Engineer: The target is a universal stress protein, and the site is a largely helical patch with neighbouring loops and part of a strand. The binder is a 69-residue minibinder.

Target: MASLHQLLVPVDGSQTSVKALEAAIELARLNGARLRLLYVIDELDCINGFETARAYHEQALPLMHTDGERLLAQMRSLAEEKGVMCDSVLLEAGAERLCDVVAEHARLVRADMIVLGSHGRRGLNRVLMGSDAEQIVRHAPVAVLVVKA

Starting binder: MSPDEEYIIYNQGRIDTVQKELNALLAQQVSGEAEAAEDAKLIDIAKIAIRKFKSNIVKTREKMAAAAQ

Backbone model:
Amino acid sequence: MASLHQLLVPVDGSQTSVKALEAAIELARLNGARLRLLYVIDELDCINGFETARAYHEQALPLMHTDGERLLAQMRSLAEEKGVMCDSVLLEAGAERLCDVVAEHARLVRADMIVLGSHGRRGLNRVLMGSDAEQIVRHAPVAVLVVKA
Amino acid sequence: MSPDEEYIIYNQGRIDTVQKELNALLAQQVSGEAEAAEDAKLIDIAKIAIRKFKSNIVKTREKMAAAAQ
């Protein structure tokens, strides 16, 4: 395994994504690596709840940005408390699949590893890995550490 | 009617609704207001939504075809 310098941590506020972040913090501390936190607004999943594009754009999207930025700030604080260098980005997926956004961002920041929770916000306890996590692992350009609940 | 058939009908209804919205947005695009950039964002979102609902229909039909084999 090459030296770890940059870890990418997709987060969505679920307990498993927080556990993934905690694991990534420990790895970063041990290796002197930095973290990039990634929150993705997945319009393809969110639009189902709104009748029109205007309703989604005016009502949901600003709240999702506010919520996502607040979550990222909380997660950055966890890393900073441990002395780990950490930055974050919020992206809208647009027409892209979540797994493709994650893979492209990993390339962009030259991540050495993706650290990922096994389940997301909609995860079901009776499955071993959520569908988003499975797709991210399948399409990742780098090693993936999957953290179970 | 089966749950899969109901889901297809639901998604088609969503496509029809958003398509009407998209058509209206495209007609307004020639108005030339300062809000033209917002209309372009709404057009993009509408296209994304339609693509999603069409994908849901395709996936559901594939599921139904696999179950019939």

Analyst: Every structure and binding change here is a computational prediction, not an observation. Each mutant is compared with the template, the best design so far.

Engineer: What does L25R do in the binder's first helix?

Analyst: The starting design has no reliable pose, so Leu25 has no assignable contacts. The mutant ranks lower and also lacks a clear placement, leaving the cause unknown.

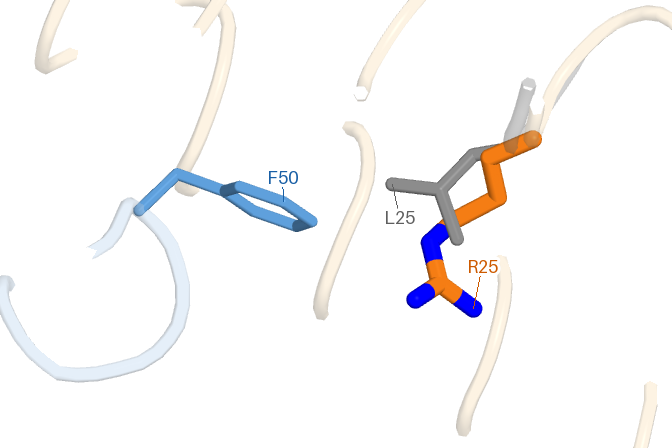
L25R near target Phe50, with the old side chain gray, the new one orange and target residues blue. These views use one predicted model apiece and draw its polar contacts as dashes; the description keeps to bonds found in a majority of the models.

Engineer: And A46I/R51H, in the second helix?

Analyst: Neither Ala46 nor Arg51 has defined partners. The modelled interaction gets weaker, and the two effects cannot be separated.

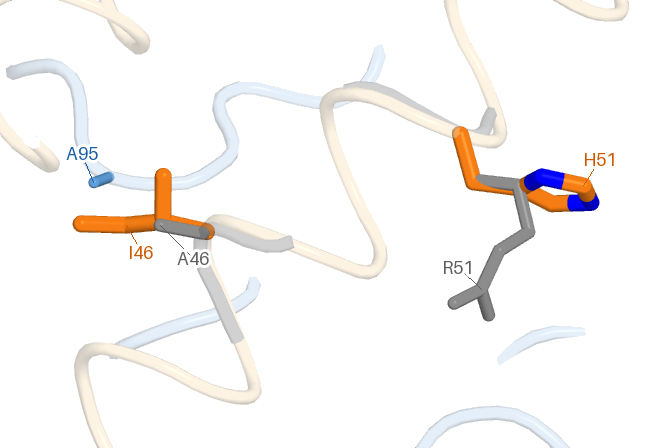
A46I/R51H near target Ala95, with the old binder overlaid on the new pose.

Engineer: What about L42M, on that same helix?

Analyst: Leu42's contacts are uncertain too. Methionine, still hydrophobic but more flexible, ranks lower, with no dependable pose to explain why.

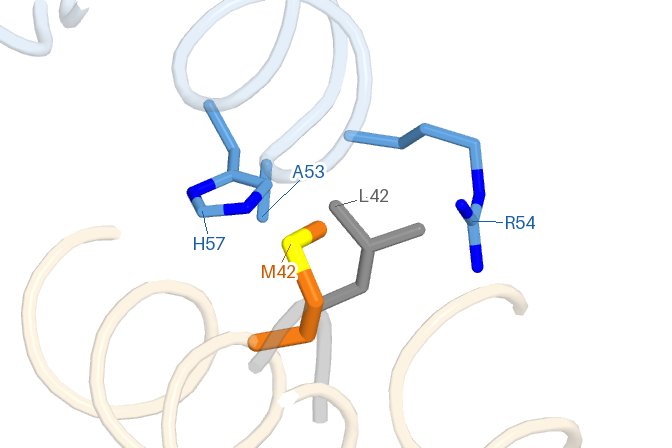
L42M beside target Ala53, Arg54 and His57.

Engineer: R14A/E21M removes two charges from the first helix. What follows?

Analyst: Neither original side chain can be placed against the target. The predicted interaction weakens, and the docking stays unresolved.

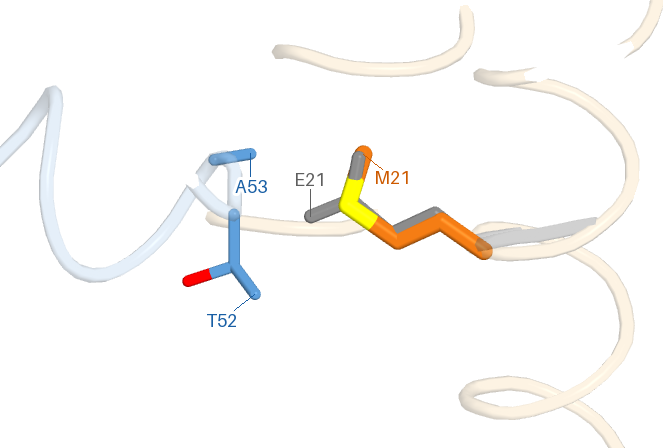
E21M near target Thr52 and Ala53, with the old binder overlaid on the new pose.

Engineer: Suppose L42Q makes that leucine polar?

Analyst: It ranks below the template, again without trustworthy contacts to interpret.

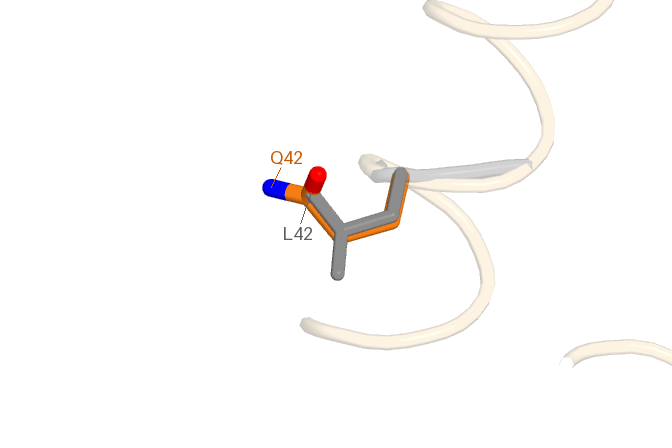
L42Q in overlay, with no target residue close enough to draw.

Engineer: And next door, K41L?

Analyst: Lys41 has no established partner. Trading its charge for a hydrophobic side chain weakens the modelled interaction, for no evident structural reason.

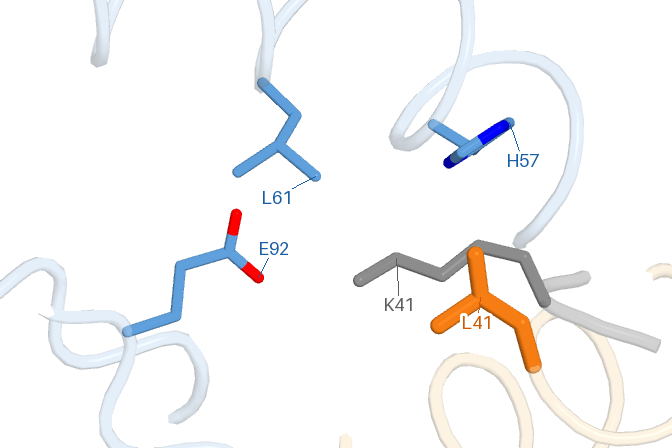
K41L with target His57, Leu61 and Glu92.

Engineer: How does A49M fare in the second helix?

Analyst: Ala49 likewise has no assignable contacts. This mutant ranks higher and becomes the template. A credible pose emerges, with Met49 resting against target Ile47, Thr52 and Ala53. Its long nonpolar side chain probably fills space that alanine cannot reach.

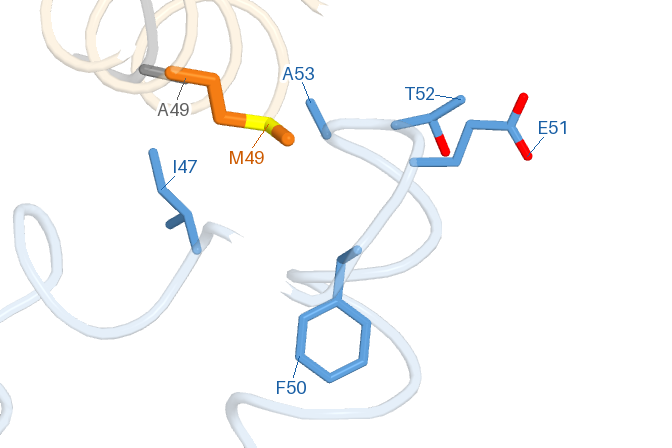
A49M among target Ile47, Phe50, Glu51, Thr52 and Ala53.

Engineer: What about I45K, one helical turn away?

Analyst: Ile45 lies against target Ala53, Tyr56 and His57. With lysine the modelled interaction gets stronger, and the replacement is kept. Lys45 still touches Tyr56 and forms salt bridges with target Glu43 and Glu92, so its hydrocarbon stem and charged tip seem to suit an aromatic surface bordered by acids.

Elsewhere, binder Arg14 gains a hydrogen bond to the target's Glu51 backbone, and binder Ile48 takes over from Lys52 against target Ile47. Binder Lys41 loses its salt bridge to Glu92.

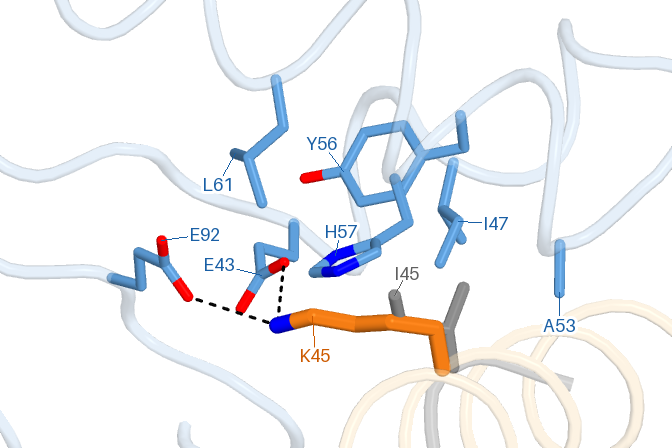
I45K with nearby target residues including Glu43, Tyr56 and Glu92.

Engineer: What happens with M49T?

Analyst: Met49 covers target Ile47, Thr52 and Ala53. The mutant ranks far lower and loses its defined pose. Threonine is probably too short and polar for that patch.

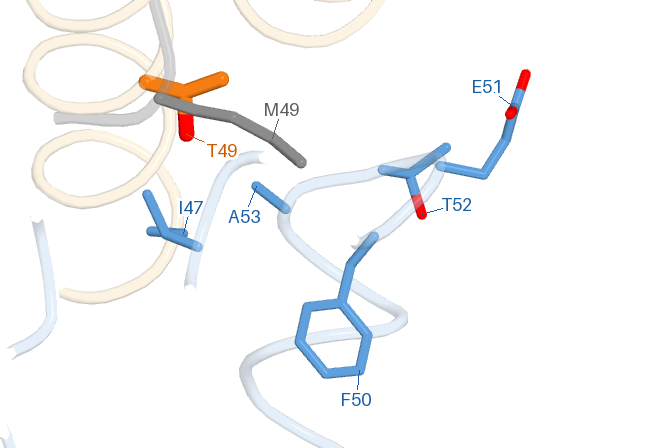
M49T laid onto the template's pose, near target Ile47, Thr52 and Ala53.

Engineer: And K45T/M49A together?

Analyst: That removes the lysine bridging the target's two glutamates and the methionine on its Ile47 patch. The modelled interaction becomes much weaker, with no reliable placement. Either loss could contribute.

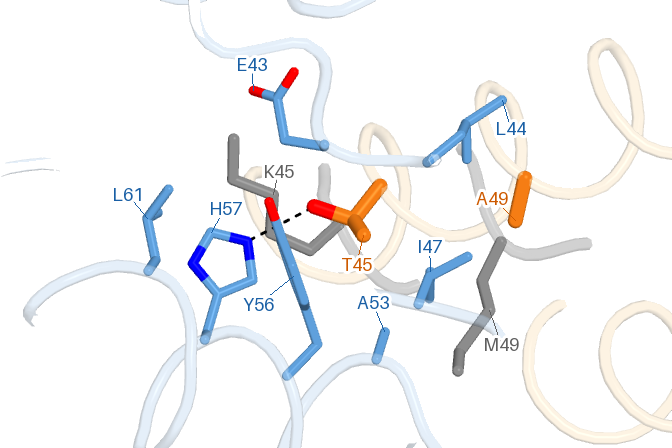
K45T/M49A with target residues including Glu43, Ile47 and Tyr56.

Engineer: How about two methionines, L42M/K45M?

Analyst: In the template, Leu42 meets target Arg54 and His57, while Lys45 supplies its salt bridges. The pair ranks lower. Met42 keeps leucine's partners, and Met45 touches target Ala53 and Tyr56 but cannot pair with acids.

The pose shifts, exchanging some hydrogen bonds to the target backbone for others. Binder Glu38 loses its hydrogen bond to target His57 and approaches target Glu58. Lost attraction and added repulsion may both matter.

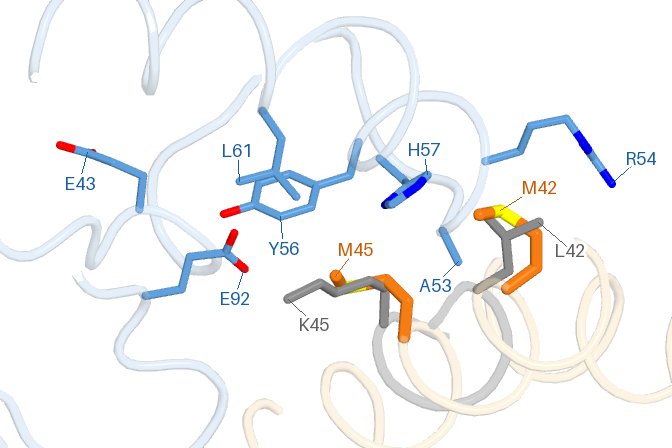
L42M/K45M with target residues including Glu43, Arg54, Tyr56 and Glu92.

Engineer: What does an aromatic ring do, in L42F?

Analyst: It replaces the leucine lying on target Arg54 and His57, and the predicted interaction weakens sharply. No convincing pose remains. The rigid ring may be too bulky there.

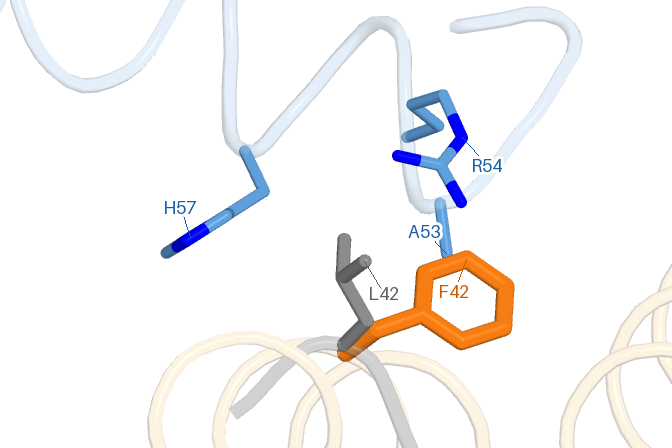
L42F laid onto the template's pose, beside target Ala53, Arg54 and His57.

Engineer: And trimming a carbon with I48V?

Analyst: Ile48, in the second helix, touches target Ile47 and Gly94. Valine ranks lower. It contacts the target loop at Gly94 and Ala95 but misses Ile47, suggesting that the extra carbon helps span the gap. Binder Arg14 also stops packing against target Glu51.

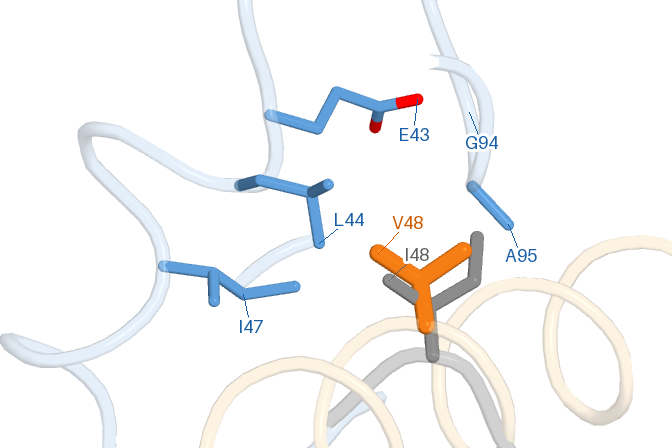
I48V with target residues including Ile47, Gly94 and Ala95.

Engineer: What does K45T do alone?

Analyst: Lys45 reaches target Glu43, Glu92 and Tyr56. The modelled interaction gets weaker. Thr45 sits against target Ala53 and Tyr56 without either salt bridge, and the binder shifts. Its Lys52 pairs with target Asp42 and its Phe53 meets target Asp45, apparently too little compensation, as hydrogen bonds to target Glu51 and His57 also disappear.

A pose survives here, unlike in K45T/M49A, which supports Met49 as an anchor.

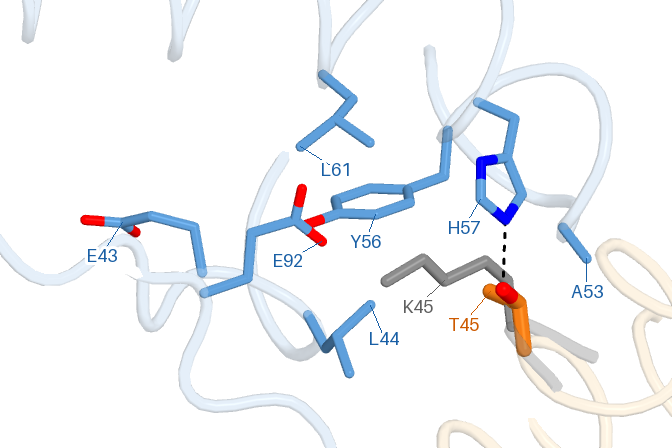
K45T with target residues including Glu43, Ala53, Tyr56 and Glu92.

Engineer: How does E21H/K45I compare?

Analyst: Glu21, in the first helix, rests on target Thr52 and Ala53 and hydrogen-bonds to the backbone of Ala53 and Arg54. Lys45 holds the two target glutamates. Replacing both sends the ranking far down and leaves the placement uncertain. Ile45 allows a pose in the A49M mutant, so losing Glu21 probably adds to the damage, though E21H is never tested alone.

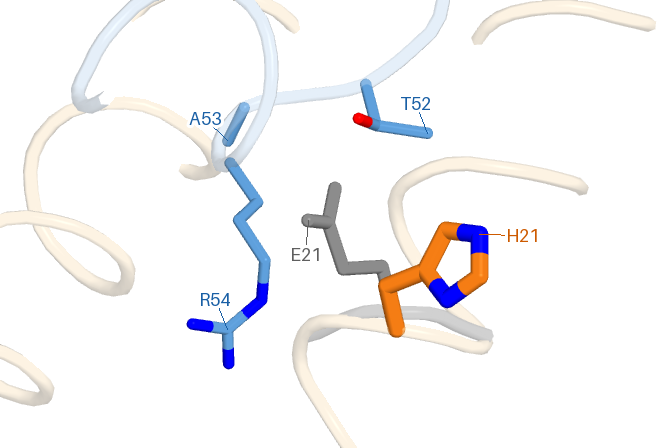
E21H laid onto the template's pose, near target Thr52, Ala53 and Arg54.

Engineer: And L42Q/K45R?

Analyst: This changes the leucine on target Arg54 and His57 along with the salt-bridging lysine. The modelled interaction is much weaker, and the binder has no settled position. Keeping a positive charge is not enough in this pair, but glutamine's polarity and arginine's shape cannot be judged separately.

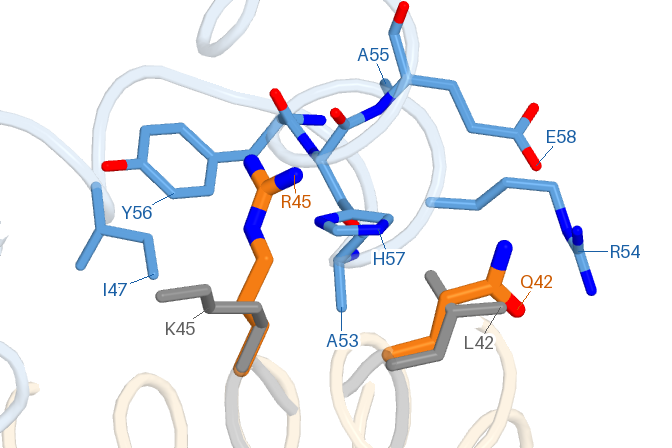
L42Q/K45R laid onto the template's pose, near target Arg54, Tyr56 and His57.

Engineer: What about D39Q/L42I?

Analyst: Asp39, in the second helix, has no lasting target contact, while Leu42 touches target Arg54 and His57. The mutant ranks higher and becomes the template. Ile42 keeps both partners and adds target Ala53, whereas Gln39 makes no steady contact. Binder Glu38 now also packs against His57, though binder Arg14 loses its packing on target Glu51.

Isoleucine's branching may fit better, but removing a negative charge could also help near an acidic site, so neither replacement gets sole credit.

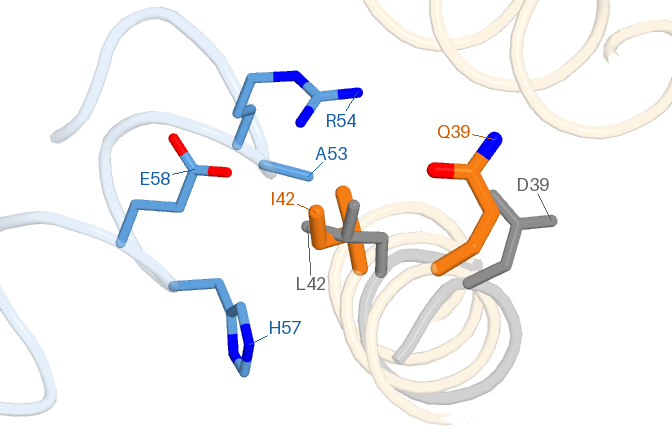
D39Q/L42I with target Ala53, Arg54, His57 and Glu58.

Engineer: Which design is best overall?

Analyst: The one carrying D39Q/L42I/I45K/A49M. It ranks far above the start, and its interface is predicted with confidence.

Final binder: MSPDEEYIIYNQGRIDTVQKELNALLAQQVSGEAEAAEQAKIIDKAKIMIRKFKSNIVKTREKMAAAAQ

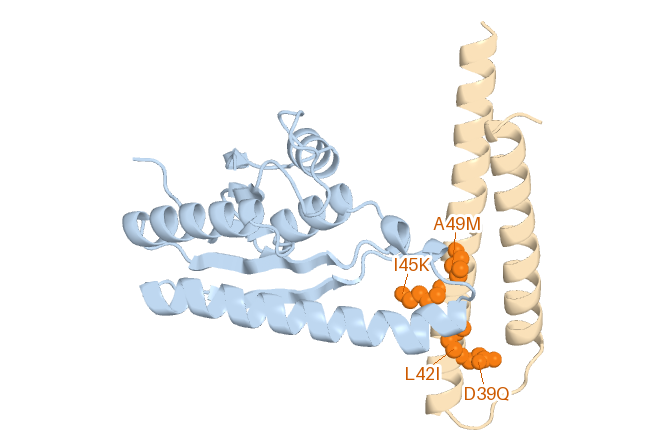
The final complex, with the target pale blue, the binder pale orange and side chains that differ from the start as orange spheres.

Engineer: So what does this target want from a binder?

Analyst: The predictions favor a second helix with a long hydrophobic side chain at 49, methionine, against target Ile47, Thr52 and Ala53, and lysine at 45 reaching past target Tyr56 to Glu43 and Glu92. Beside these, they favor isoleucine at 48 and a branched aliphatic residue at 42. From the first helix, Arg14 and Glu21 hydrogen-bond to the target backbone, although neither contribution is isolated.

They disfavor a short side chain at 49, loss of the charge at 45, trimming at 48, and aromatic or polar replacements at 42.